# Interface chemistry of a helical minibinder against a Saccharospirillum Aha1-like protein

A binder at this site faces a mixed surface, where aromatic and small aliphatic side chains lie among charged residues and exposed backbone. Covering the nonpolar groups means displacing water from polar neighbors, which then need new partners. The target is the Activator of Hsp90 ATPase homologue 1/2-like C-terminal domain-containing protein from Saccharospirillum, and the binder has 93 residues. All structures and binding outcomes described here are computed predictions, not measurements.

Target sequence: MNAPSLNLIARRIIQARPSQVFHAWTSPEALKVWWGPAGVDCPAAEVNLVEGGEYRIANQLPEGNLLWITGTFEEIVPNEKLVYTWLSSDHQKMPERVSVYFKPVTEGTEVIVVHERIMDKRTVEQHKAGWEGCLEGLVQFYSGPLRRNPS

Starting binder: SEEEEEEEFQEHILRTAQRRLRRKQAAYERAGPGGKRRIARSMEEYVRAVWDALEKYPSPPEVAVDFLDEALRVISSEELRAEIRAMRREVLA

Computed backbone of the complex, before any changes:
């Protein structure tokens, strides 16, 4: 008999086209610049963007600890959807599951993160705060006028 | 165009990098000695991560130089400063 699992949803509107947001989400070079909630850096990222492909992303925590997230892509719909597993290096023994939707809206893209198979409420709260901070970073990544094409 | 989109993407990278580096410098200034060492290392690692992006994506020279000049204002490692100066020369060539 399995313990009931929990999930969360986090969402934000990003002022960029779905293909642009999908690229920022899947490019190791971009991830190292924008990924992470406030105070968390991403010193390393690897993405093998095929179904069954593996990924890993490093989270450099403010206290100095390095937390790796690893997983495998289960579904890839270019520019629309990703589904992948999520396994933390510090204490997690069962993978969680993340689904990310990149939905076109008038102002750009609504990014919707659904994070499932979480085993306890404290972890749900931690993950939700982390995703909200991470999505705020993505909002800022695409915010403001560019030098070449000022608004 | 594809060229315009790549330059826009790199500009987002460099502007984000400048913003985050400024936050790290502000935190450095407030920190005690142990915190200063950690944050200095964090700033060096972050500049190197941005370096990887500069090598992968084409960038407008003026945006890249703005970032490199900002990095020179906050990085104390002589080795990294020399690398930043070399990249700055290459960007302007």
């Amino acid at each position: 008999m399995n313990a009931p699992s929990l999930n969360l949803i986090a969402r934000r509107i990003i002022q960029a086209r779905p293909s642009q947001v999908f690229h920022a989400w899947t490019s190791p070079e971009a991830l190292k610049v924008w990924w992470g909630p406030a105070g968390v850096d991403c010193p390393a990222a690897e993405v093998n963007l095929v179904e069954g492909g593996e990924y890993r992303i490093a989270n450099q925590l403010p206290e100095g600890n390095l937390l790796w997230i690893t997983g495998t892509f289960e579904e890839i719909v270019p520019n629309e959807k990703l589904v992948y597993t999520w396994l933390s290096s510090d204490h997690q023994k069962m993978p969680e599951r993340v689904s990310v939707y990149f939905k076109p809206v008038t102002e750009g893209t609504e990014v919707i993160v659904v994070h499932e198979r979480i085993m306890d409420k404290r972890t749900v709260e931690q993950h939700k705060a982390g995703w909200e901070g991470c999505l705020e970073g993505l909002v800022q990544f695409y915010s403001g006028p560019l030098r070449r094409n000022p608004s | 165009s594809e060229e315009e989109e790549e330059e826009e993407f790199q500009e987002h990278i460099l502007r984000t990098a400048q913003r985050r580096l400024r936050r790290k410098q502000a935190a450095y200034e407030r920190a005690g000695p142990g915190g200063k060492r950690r944050i200095a290392r964090s700033m060096e690692e972050y500049v190197r991560a941005v370096w990887d992006a500069l090598e992968k994506y084409p960038s407008p020279p003026e945006v890249a130089v703005d970032f490199l000049d900002e990095a020179l204002r906050v990085i104390s490692s002589e080795e990294l400063r020399a690398e930043i100066r070399a990249m700055r020369r290459e960007v302007l060539a």

Each candidate adds mutations to the best binder so far, the incumbent, and is compared with it.

## Helix 1 and its polar surroundings

The first candidate is H12S/R20Y. Binder H12 hydrogen-bonds to the backbone of target F141 and rests against F141, Y142 and L146. Binder R20 bonds to the target backbone at V33, W34 and V40 and forms a salt bridge with D41. The modelled interface deteriorates sharply. S12 retains only F141 as a partner, while Y20 contacts D41 but makes none of the backbone bonds. Either loss could be responsible.

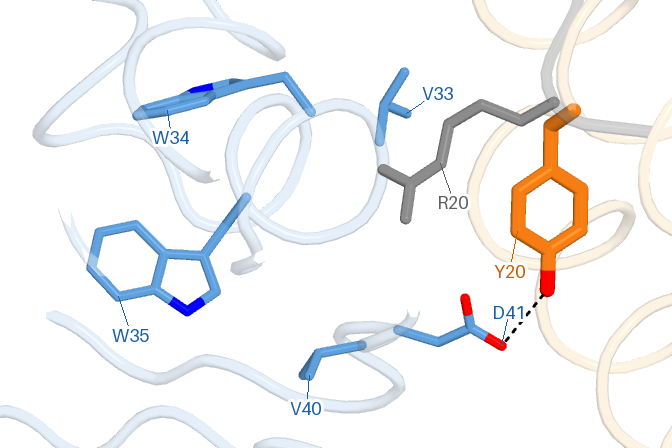
R20Y, with the old side chain in gray, the new one in orange, and target V33, W34, W35, V40 and D41 in blue. These views use one predicted model apiece and draw its polar contacts as dashes; the text counts only contacts that most of the models share.

R15L/K56P replaces an arginine bonded to the backbone of target S143, G144 and P145, and a lysine lying against target E29. This candidate ranks worse. L15 meets target L146 instead, and P56 has no stable partner. The lost contacts may matter, as may proline's tendency to distort a helix.

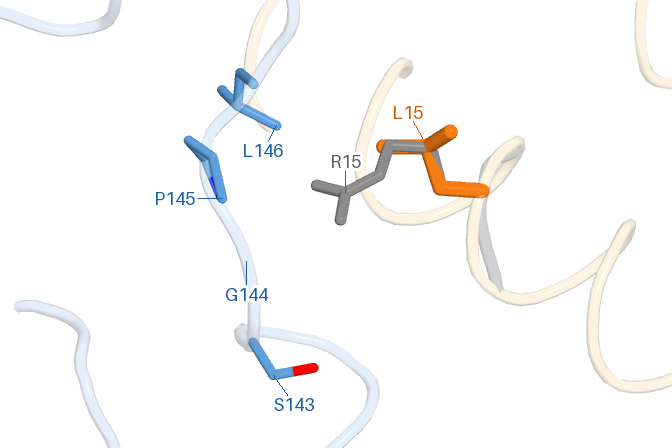
R15L beside target S143, G144, P145 and L146.

In E7R/E45N, the original E7 forms a salt bridge with target R148, and E45 grazes target Q60. Predicted affinity increases, and the candidate becomes the incumbent. Neither new residue holds a steady contact, although binder F9 now reaches target S27 and binder I13 reaches target E29. The contacts do not clearly explain the gain; reduced repulsion within an acidic binder is one possibility.

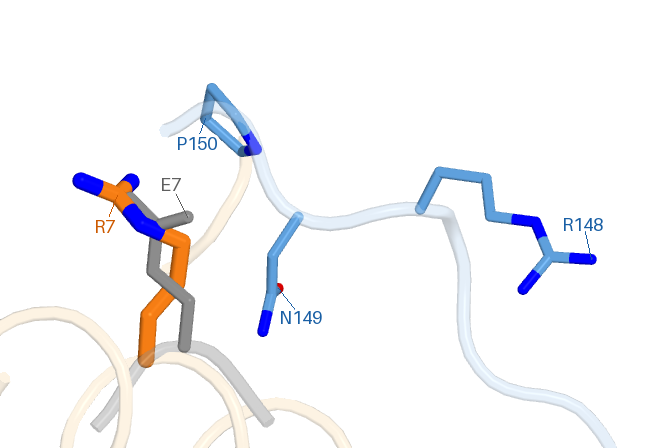
E7R near target R148, N149 and P150.

R20Y is next made alone, replacing an arginine that here bonds to the backbone of target V33 and V40 and pairs with D41. It is predicted to impair binding severely. Tyrosine touches D41 and hydrogen-bonds to it, but the backbone bonds disappear. A neutral hydroxyl probably cannot replace a guanidinium group, which serves several carbonyls while offsetting a negative charge.

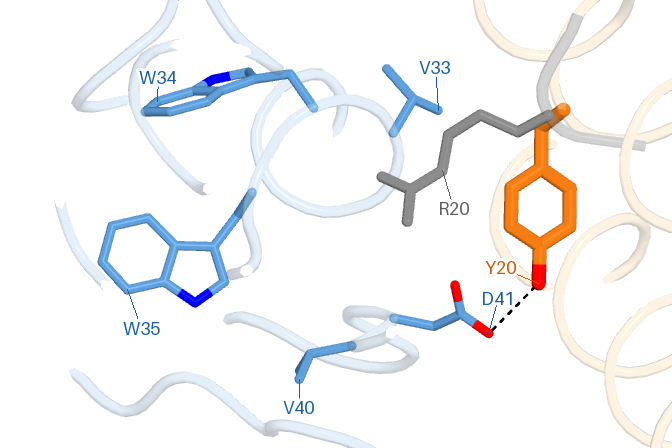
R20Y with target V33, W34, W35, V40 and D41.

F9Y/R19N alters a phenylalanine seated among target H23, A24, S27, A30 and F141, and an arginine bonded to the backbone of target Q140. The result ranks far worse. The binder shifts on the target, Y9 loses A24 and S27, and N19 makes no lasting contact. The added hydroxyl may fit poorly, or asparagine may be too short to reach the backbone.

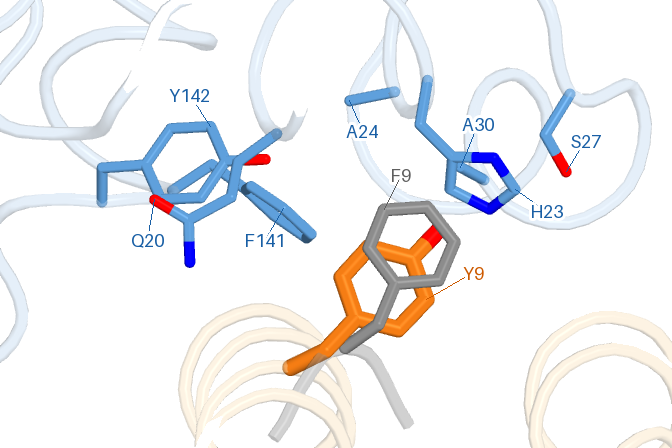
F9Y among target H23, A24, S27, A30 and F141.

## Helix 2 and the target's E29/K32 edge

L54M changes a helix 2 residue with no steady target contact. The modelled interface improves, and the mutation joins E7R/E45N in the incumbent. M54 also stays off the target, but binder R20 and Y46 regain hydrogen bonds to the backbone of target W34 and V33, respectively. The flexible methionine may adjust the binder's internal packing and so reposition its interface residues.

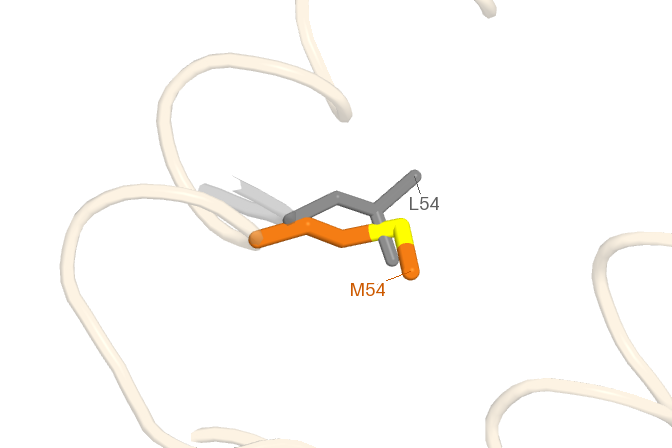
L54M, with no target residue close enough to be drawn.

K24T/A53W replaces a helix 1 lysine paired with target D41 and a helix 2 alanine that just brushes target E29. The candidate ranks far worse. The prediction cannot place the binder with confidence, so no new contacts can be assigned. Crowding by tryptophan and removal of the salt bridge are both plausible causes.

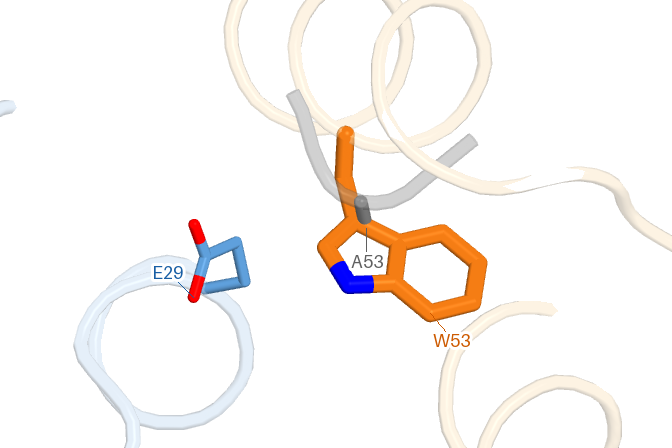
A53W beside target E29.

In D52S/L80V, the aspartate forms a salt bridge with target K32, whereas the helix 4 leucine has no regular target partner. Predicted affinity decreases steeply. S52 still hydrogen-bonds to K32, but binder A49 and K56 lose their packing against target K32 and E29, respectively. Shortening L80 may disturb the binder's fold, though this pair alone cannot separate the two mutations.

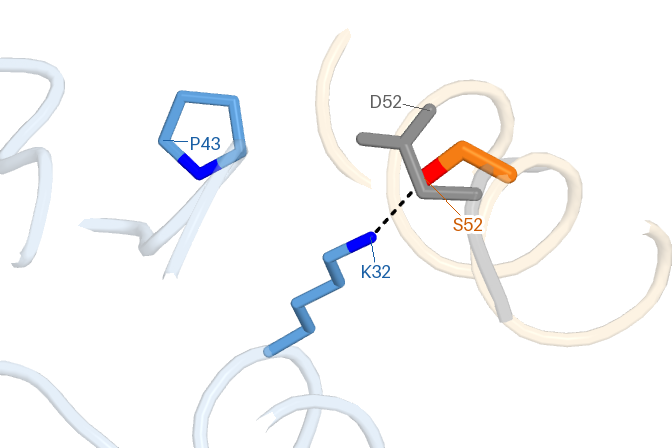
D52S near target K32 and P43, with the old binder laid onto the new pose.

A53V modestly enlarges the alanine at the fringe of target E29. The modelled interface deteriorates markedly. V53 now packs against E29, but target K32 loses both its salt bridge with binder D52 and its contact with binder A49. The branched side chain probably changes how helix 2 sits, and valine also favors a helix less than alanine does.

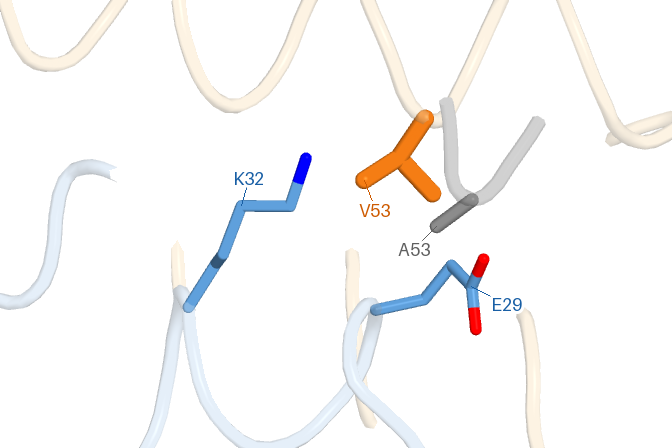
A53V with target E29 and K32.

D52Y/Y57N changes the partner of target K32 together with a loop tyrosine that hydrogen-bonds to target H23 and S27. The pair is predicted to impair binding greatly. Y52 only skims K32, and N57 only skims target E29. Giving up both sets of polar interactions likely contributes, though neither mutation is isolated.

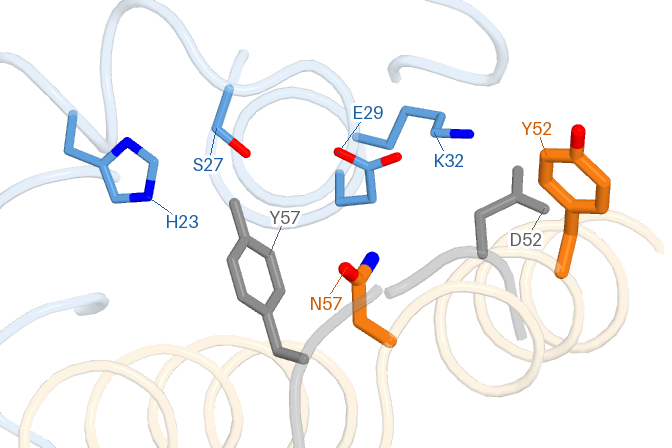
D52Y/Y57N with target H23, S27, E29 and K32.

W51F/D52S combines a position that lacks steady target contact with the aspartate paired to target K32. Predicted affinity is essentially unchanged, and the incumbent stays. F51 gains no partner, S52 lightly touches target E29 and K32, and binder A53 settles against E29. The salt bridge therefore seems dispensable in this setting.

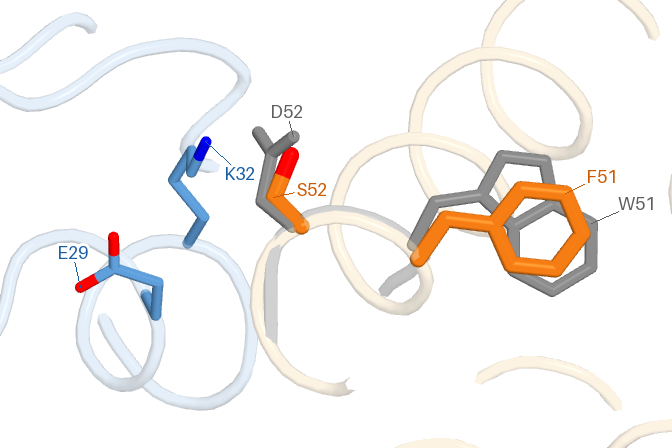
W51F/D52S near target E29 and K32.

D52S/V91A again replaces the partner of target K32, now alongside a helix 4 valine outside the interface. It ranks about level with the incumbent and is not carried forward. S52 hydrogen-bonds to K32, and A91 remains uninvolved. With serine tolerated twice, L80V becomes the likelier cause of the D52S/L80V result.

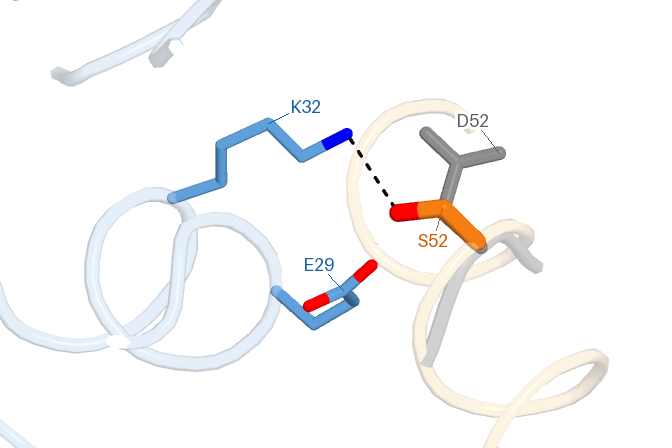
D52S beside target E29 and K32.

## The F9 pocket and positions outside the interface

E2R/F9L changes a glutamate with no stable target partner and the ring that contacts target H23, A24, S27, A30 and F141. Predicted affinity decreases. R2 finds no partner, while L9 keeps H23, A24 and F141 but loses S27 and A30. Leucine probably fills this pocket less completely than phenylalanine.

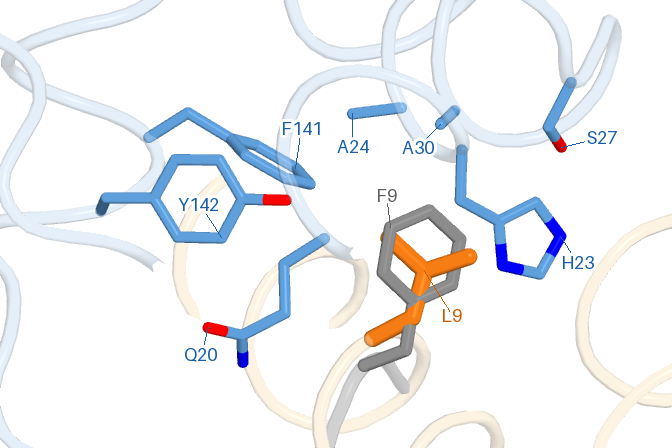
F9L among target H23, A24, S27, A30 and F141.

M87R places a charge at a helix 4 position that makes no consistent target contact. The modelled interface holds steady, and the incumbent is retained. R87 likewise stays clear of the target and no contacts change elsewhere, which suggests that this position has little influence on the interface.

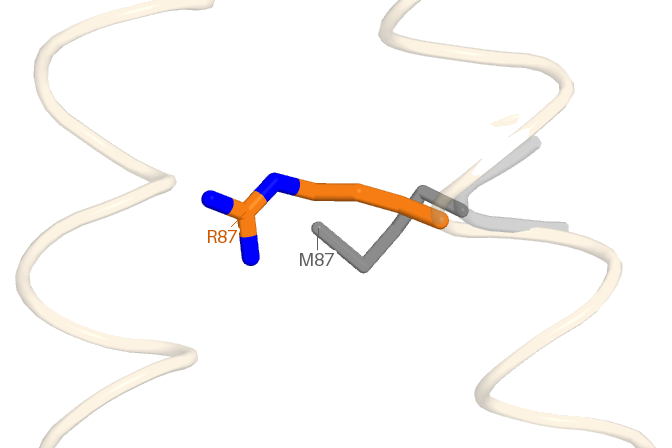
M87R, with no target residue near enough to appear.

F9L/S76E pairs the same pocket residue with a loop serine that has no steady target contact. This candidate ranks far worse. L9 again loses target S27 and A30, E76 gains no partner, and binder Y57 loses its hydrogen bond to target H23. The recurring loss implicates F9L, but the larger drop suggests that the accompanying mutations also matter.

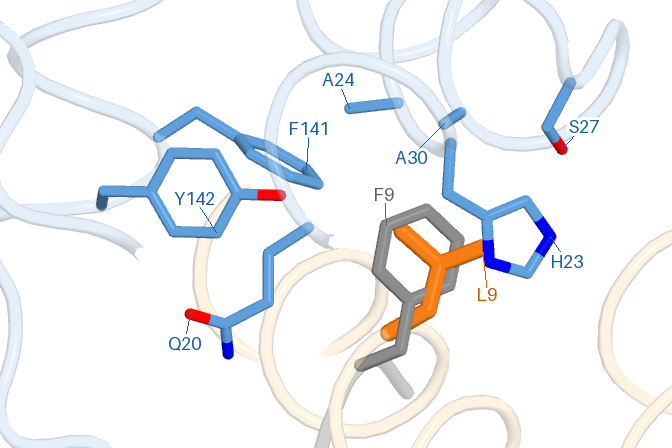
F9L with target Q20, H23, A24, S27, A30, F141 and Y142.

## The complete interface

The best design carries E7R/E45N/L54M. It ranks far better than the starting binder and has a confidently predicted interface, although none of its mutated residues steadily contacts the target.

Final binder: SEEEEEREFQEHILRTAQRRLRRKQAAYERAGPGGKRRIARSMENYVRAVWDAMEKYPSPPEVAVDFLDEALRVISSEELRAEIRAMRREVLA

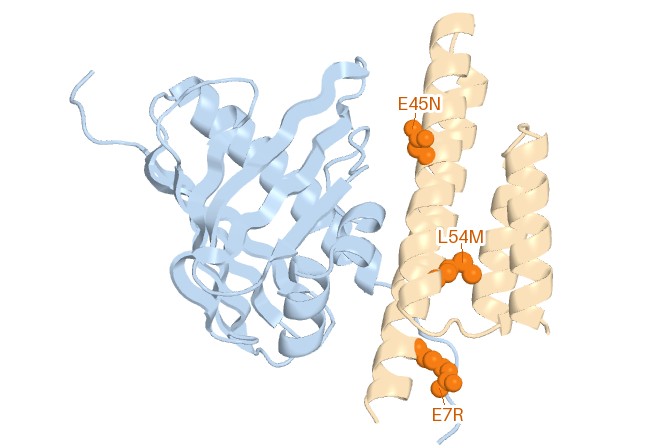
The final complex, with the target in pale blue, the binder in pale orange and the E7R/E45N/L54M side chains as orange spheres.

The predictions favor a helix 1 that covers the target's nonpolar patch. Phenylalanine appears to suit binder position 9 better than leucine or tyrosine, though neither is tested alone. Beside it, binder H12, I13 and T16 gather around target F141, the latter two also covering V33. The clearest polar requirement is arginine at binder position 20, which engages both the target backbone and D41. Binder K24 and S42 also meet D41, and binder H12 and R19 bond to the backbone of target F141 and Q140, respectively.

Along helix 2, the predictions favor a small alanine at position 53 and methionine at 54. The best design also keeps K56 against target E29 and Y57 against target H23 and S27, while binder position 52 accepts aspartate or serine. The predictions argue against tyrosine at 20, added bulk at 53 and, less certainly, shortening L80. Positions that never steadily touch the target deserve attention too, since they can change predicted binding, apparently by influencing how the contacting residues sit.